The starting design is a 94-residue minibinder that sits with a sheet and a helix against its target, an XRE family transcriptional regulator from Bifidobacterium.

Target sequence: MRMFESKADFRAARERCGISQQMLASKASVKVLSVKRWEKPGEAEAPSDVQTWLGHMLDLHIQAVESALDAVEEMTETQGHAPSHVDLIYYRSQAHYDTYGRDEGDYAIVNARSREIAAILEAQGIEARFKYPEDDEAGFQRLANTR

Starting design: KKSLYVKISLLIDVKKESVEKVREKLEKKLEKAVKENGLSDKDIKILKKYIEEALDIFELAKKKGAKNLFIVIQLLDYGLGFSNISIGFVFFDD

Computed backbone of the complex, before any changes:
Amino acid sequence: MRMFESKADFRAARERCGISQQMLASKASVKVLSVKRWEKPGEAEAPSDVQTWLGHMLDLHIQAVESALDAVEEMTETQGHAPSHVDLIYYRSQAHYDTYGRDEGDYAIVNARSREIAAILEAQGIEARFKYPEDDEAGFQRLANTR
Amino acid sequence: KKSLYVKISLLIDVKKESVEKVREKLEKKLEKAVKENGLSDKDIKILKKYIEEALDIFELAKKKGAKNLFIVIQLLDYGLGFSNISIGFVFFDD
Repeated sequence: MRMFESKADFRAARERCGISQQMLASKASVKVLSVKRWEKPGEAEAPSDVQTWLGHMLDLHIQAVESALDAVEEMTETQGHAPSHVDLIYYRSQAHYDTYGRDEGDYAIVNARSREIAAILEAQGIEARFKYPEDDEAGFQRLANTR
Repeated sequence: KKSLYVKISLLIDVKKESVEKVREKLEKKLEKAVKENGLSDKDIKILKKYIEEALDIFELAKKKGAKNLFIVIQLLDYGLGFSNISIGFVFFDD
């Protein structure tokens, strides 16, 4: 069972995953003030089931980022050179993600993964570009019934 | 109880690949994951659903003239009624 060593580690993990205090409060069925207290020194810590859930979300985040980076490495090996840039899909809102996404997830969580991928690629000298799904270069169209 | 993490991913040369071949590759990866992890029928059904979503994304990418597409399907099942599944994709210029 994963437990965060500090309230700062808990807050940092939540932010890294793109999970707002309101989203966490909704998932935990508590008021947002409870989440604020969980992240404040001298107040109650988050319950262990909440910490376990966030640990799972962090594992998902790390694995998604690593998978995308592994794909860039595989492409580089196959083609003998790194790509000139990478296009990462970005979403404006949950309604936008509900229209163009392909799962029942949260747009901010997906965007946080994309931002981290971009930051790592740019640190490696690979330009990352963000595109909305409806941009012509992204090539997306909504399916008839959104699935 | 041990957590379960399954990843099915594929880097696709969109111009060269057919839908049938991409399906075959994804289903072969699913078959391997089933053997290695002992997946439940529920998990297999979910992964098959998202393989079909991946094929829809591939067909759209092909129609729009994309060159390379990376697709990842992830299933996390932590055995306490908590699970998460997602599909992600990345497009490459060359």

The binder's third strand pairs with the target's strand around Asp87. Its first two strands lie across the target's helical stretch from Trp53 to Met75, and its second helix meets the target's loops at Arg102 and Phe140. All structures and changes in binding here are predicted, not measured. Each mutant is compared with the reference, the best design up to that point.

## Y5R and K64Q

Problem: The binder's Tyr5 rests on target Gln63, and its Lys64 on target Gly139 and Gln141. How do Y5R and K64Q rate as a change to binding?

Solution: Harmful, the prediction says. The mutant has no reliable placement on the target. Losing the ring or the lysine's charge could be responsible, but the paired swaps cannot be separated.

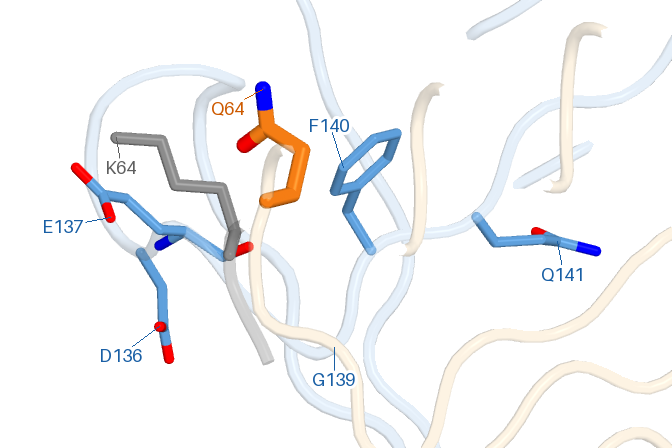
K64Q near target Gly139, Phe140 and Gln141, with the old side chain gray, the new one orange and target residues blue. In every panel, a dashed line is a polar contact in that particular model; only those that persist from model to model count as bonds in the text.

## F91Q and F92R

Problem: In the third strand, binder Phe91 pairs backbones with target Asp87 and touches Phe140, while binder Phe92 lies against target Val72, Met75 and Val86. Do F91Q and F92R give a tighter or looser binder?

Solution: Looser, as modelled, and its position becomes uncertain. Arginine plausibly suits that greasy patch poorly, though the glutamine may contribute.

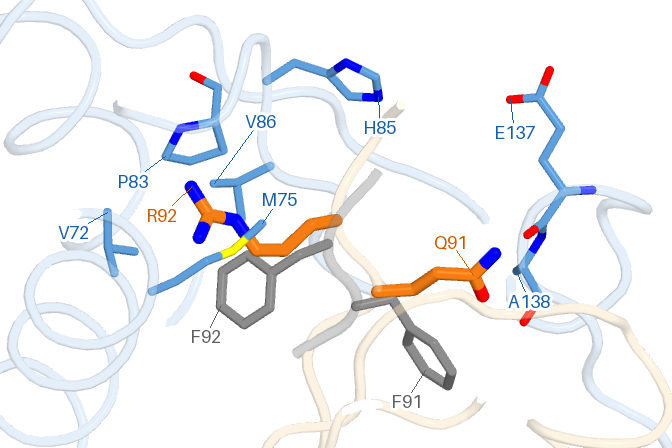
F91Q and F92R, laid onto the earlier design's pose, near target Val72, Met75 and Val86.

## I87V

Problem: Binder Ile87 leans on target Arg102 and makes a backbone hydrogen bond to Asp103. True or false: I87V weakens binding.

Solution: True, by prediction, and no dependable pose emerges. Valine keeps the backbone but is one carbon shorter, so the extra reach toward the target's loop probably matters.

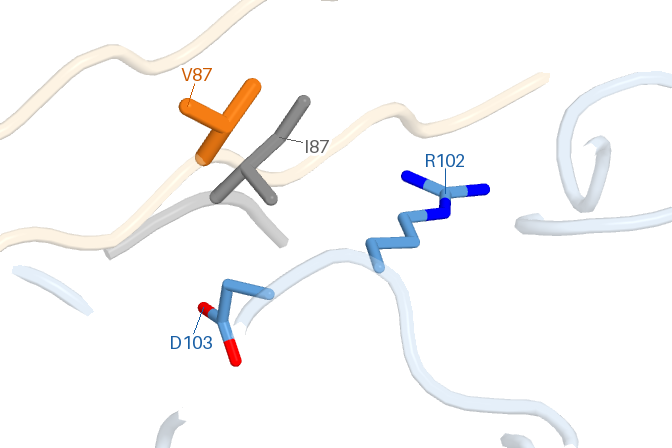
I87V beside target Arg102 and Asp103.

## V90M

Problem: Binder Val90, in the third strand, touches target Leu88. Would you say V90M binds more tightly or more loosely than the reference?

Solution: Far more tightly, in the computation. Met90 keeps target Leu88 and reaches Ala68 and Val86, while binder Ile87 now also nestles against target Asp103. The long, flexible side chain seems to fill nonpolar space between the target's helix and strand. This mutant becomes the reference.

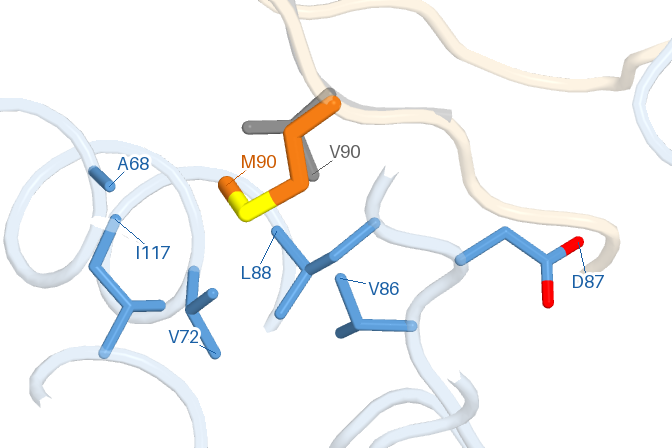
V90M among target Ala68, Val86 and Leu88.

## L11A and D93R

Problem: In the first strand, binder Leu11 covers target Glu74 and Met75. Binder Asp93 touches target His85, near the like-charged Asp87. Are L11A and D93R a gain or a loss?

Solution: A large predicted loss, with no trustworthy pose. Arginine might be expected to relieve the repulsion, but any benefit is hidden, perhaps by its bulk or by alanine uncovering target Met75.

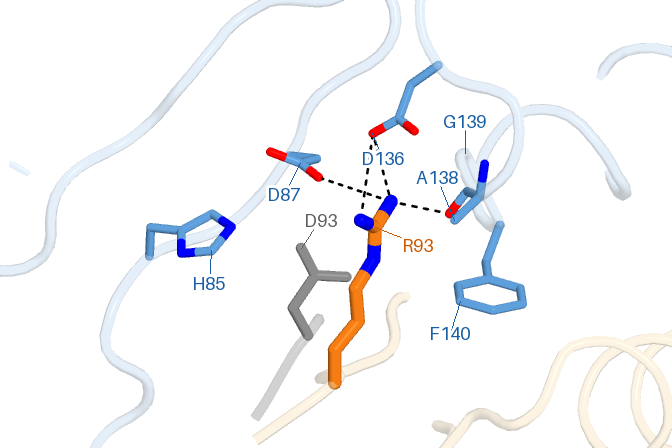
D93R near target His85 and Asp87.

## L11Q and Y78R

Problem: Binder Leu11 lies on target Glu74 and Met75, and the binder's loop residue Tyr78 on target His56. How does a mutant with L11Q and Y78R bind?

Solution: Much more weakly, as computed, without settling into a clear position. Both mutants lacking Leu11 fare badly, hinting that target Met75 favors a sizeable nonpolar neighbor, but each carries a second swap.

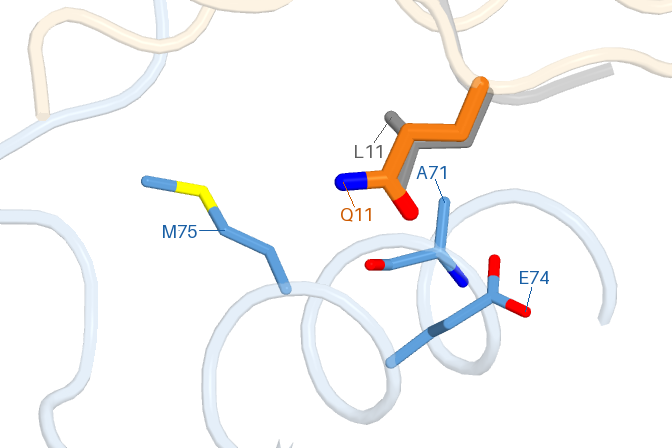
L11Q beside target Ala71, Glu74 and Met75.

## Y50W

Problem: Binder Tyr50, in the second helix, sits against target Asp103. How does Y50W rate?

Solution: Very harmful, according to the prediction. Trp50 meets target Arg102 instead, and the binder shifts. Its Gln74 loses a hydrogen bond to the backbone of target Leu60, and its Leu76 leaves target His56. The larger ring apparently cannot fit without disturbing distant contacts.

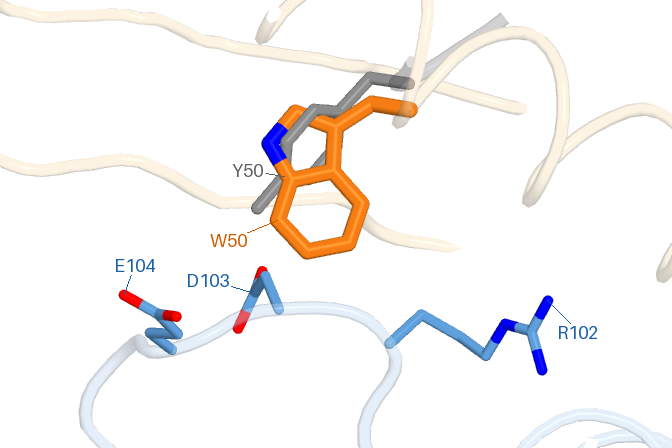
Y50W by target Arg102, Asp103 and Glu104.

## D56E

Problem: Binder Asp56, on the same helix, only grazes target Arg102. Is the D56E mutant tighter or looser?

Solution: Neither; predicted affinity roughly matches the reference, which stays. Glu56 forms a salt bridge with target Arg102, but binder Ile87 loses its packing against target Asp103. These may cancel, or the bridge may add little because binder Glu53 already pairs with that arginine.

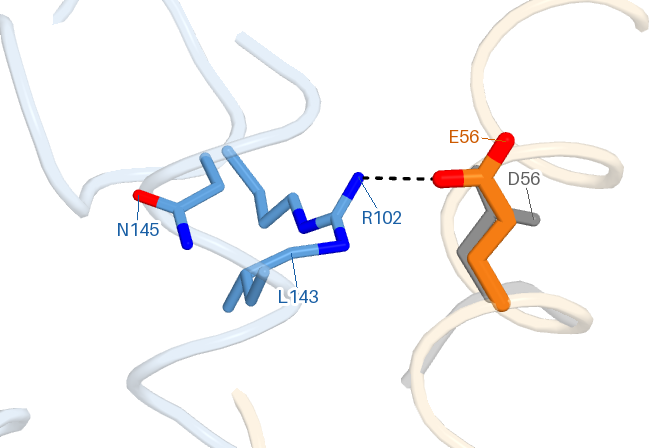
D56E near target Arg102 and Leu143.

## F92Y

Problem: Binder Phe92 sits among target Val72, Met75, Pro83 and Val86. True or false: F92Y weakens binding.

Solution: True, and by a wide predicted margin. No convincing placement remains. Tyrosine adds only a hydroxyl, which suggests that this nonpolar pocket lacks room for it or a partner to satisfy it.

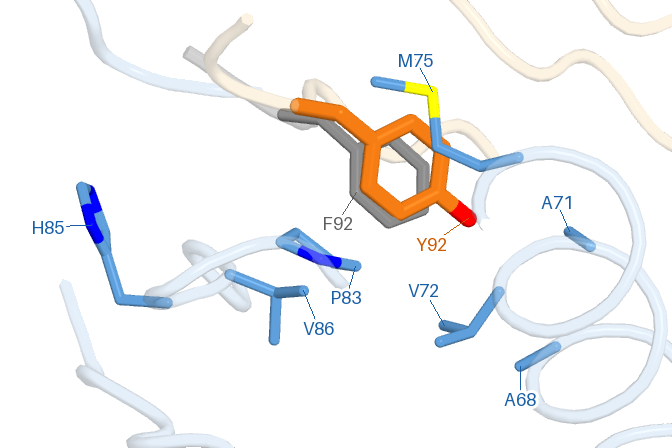
F92Y among target Val72, Met75, Pro83 and Val86.

## I87R and D94L

Problem: Binder Ile87 contacts target Arg102 and Asp103, while the terminal Asp94 touches target Pro83 and hydrogen-bonds to Ser84. Would you expect tighter or looser binding with I87R and D94L?

Solution: Far looser, as modelled, with the pose left in doubt. The new arginine could repel target Arg102, and leucine has no side-chain group for hydrogen bonding. Either might explain the drop.

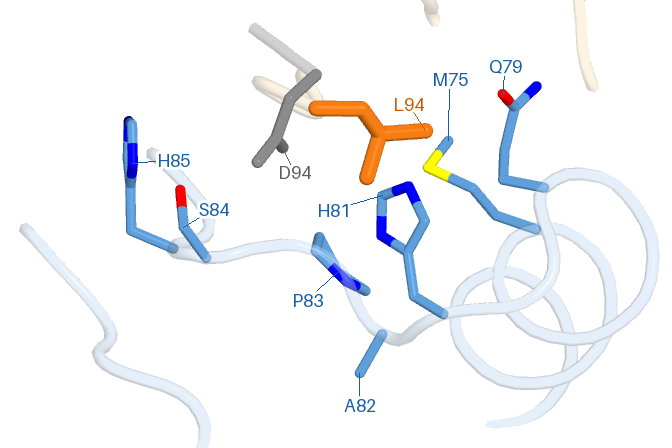
D94L near target Pro83, Ser84 and His85.

## G88F

Problem: Binder Gly88, in the third strand, makes no lasting contact with the target. Is G88F a gain or a loss?

Solution: A large predicted gain. Phe88 reaches a target helix at Val110, Arg113 and Ile117. Elsewhere, binder Leu11 picks up target Ala71 and binder Phe91 leans on target Asp87, although binder Asp94 leaves target Pro83 and binder Lys64 nears the like-charged target Lys131. Filling a vacancy left by glycine probably drives the gain. This is the new reference.

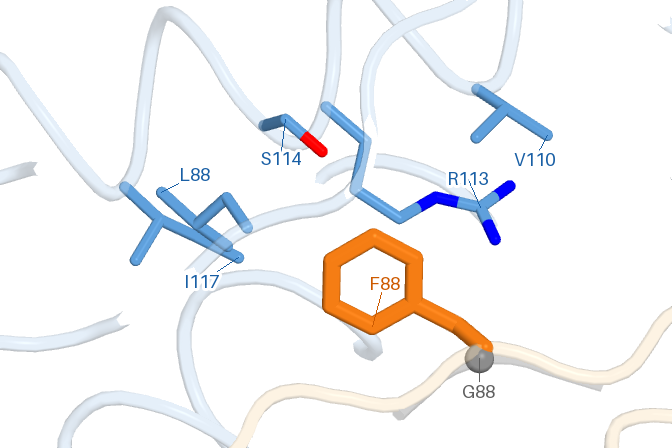
G88F against target Val110, Arg113 and Ile117.

## Y78D and F92I

Problem: Binder Tyr78 now touches target Trp53 and His56, and binder Phe92 occupies the pocket of target Val72, Met75, Pro83 and Val86. How does a mutant with Y78D and F92I bind?

Solution: More tightly, by prediction, so both swaps join the reference. Asp78 hydrogen-bonds to target His56, and binder Phe82 gains target His56, Met57 and Leu60. Ile92 keeps the pocket contacts except Val72, though binder Asp94 loses a hydrogen bond to target Ser84. The smaller loop residue may let Phe82 settle in while isoleucine keeps the pocket nonpolar, but neither swap can be credited alone.

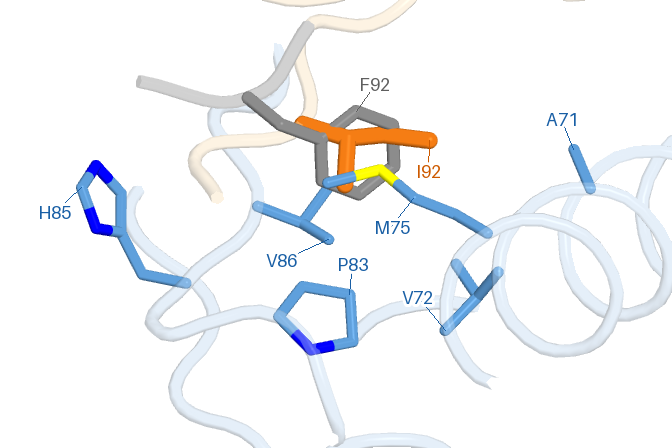
F92I near target Met75, Pro83 and Val86.

## L76M and F88Q

Problem: In the second strand, binder Leu76 lies on target His56 and Leu60. Binder Phe88 meets target Val110, Arg113 and Ile117. How do L76M and F88Q rate?

Solution: About neutral in the prediction, so the reference stands. Met76 keeps the same neighbors. Gln88 gives up target Val110 and Ile117 but touches and hydrogen-bonds to Arg113. A polar contact may therefore replace the ring's packing, unless the methionine is masking a loss.

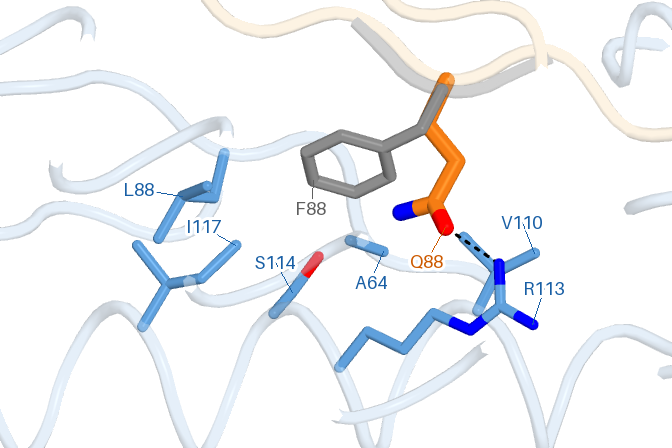
F88Q near target Val110, Arg113 and Ile117.

## F91D

Problem: Binder Phe91 pairs backbones with target Asp87 and rests on Phe140. Is the F91D mutant tighter or looser?

Solution: Neither; computed affinity is about level, and the reference is kept. Asp91 preserves the backbone pairing despite the like charge of target Asp87, while both it and binder Lys64 lose target Phe140. The backbone seems to matter most here, which points tentatively to F92R in the earlier F91Q and F92R mutant.

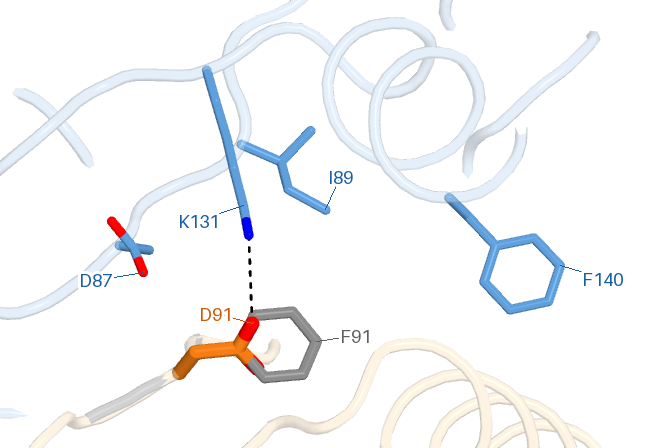
F91D near target Asp87 and Phe140.

## L76A

Problem: Binder Leu76 touches target His56 and Leu60. True or false: L76A weakens binding.

Solution: False; predicted binding barely moves, and the swap is not kept. Ala76 retains only target Leu60. Binder Tyr5 leaves target Gln63 to hydrogen-bond with His56, binder Lys7 and Gln74 take up Gln63, and binder Lys64 loses target Phe140. Neighbors appear to compensate for the smaller side chain.

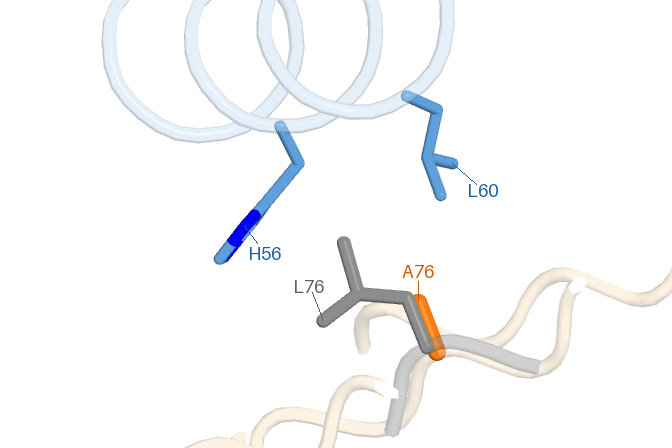
L76A beside target His56 and Leu60.

## What the target wants

The best design carries V90M, G88F, Y78D and F92I. It is predicted to bind far better than the start, with a confidently modelled interface.

Final design: KKSLYVKISLLIDVKKESVEKVREKLEKKLEKAVKENGLSDKDIKILKKYIEEALDIFELAKKKGAKNLFIVIQLLDDGLGFSNISIFFMFIDD

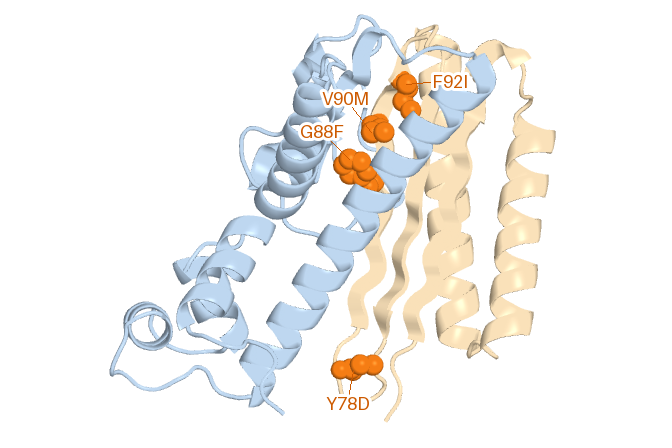
The final complex, with the target pale blue, the binder pale orange and side chains that differ from the start as orange spheres.

The predictions favor a third strand that pairs with the target's backbone from Ser84 to Asp87 and fills the spaces alongside. Binder position 90 does best with a long nonpolar side chain reaching target Ala68, Val86 and Leu88. Position 88 gains from reaching target Arg113, with phenylalanine or apparently glutamine. Position 92 suits isoleucine or phenylalanine against target Met75, Pro83 and Val86.

Around this core, they favor keeping the binder's Ile87 and Tyr50 at the target's Arg102 and Asp103 loop. On evidence from paired swaps only, they also favor binder Leu11 over target Met75 and binder Asp78 beside target His56. Binder positions 76 and 91 look tolerant, and an extra salt bridge from position 56 brings no clear benefit.

The changes they disfavor are a polar group at binder position 92, a shorter side chain at 87, a bulkier ring at 50 and a return to glycine at 88.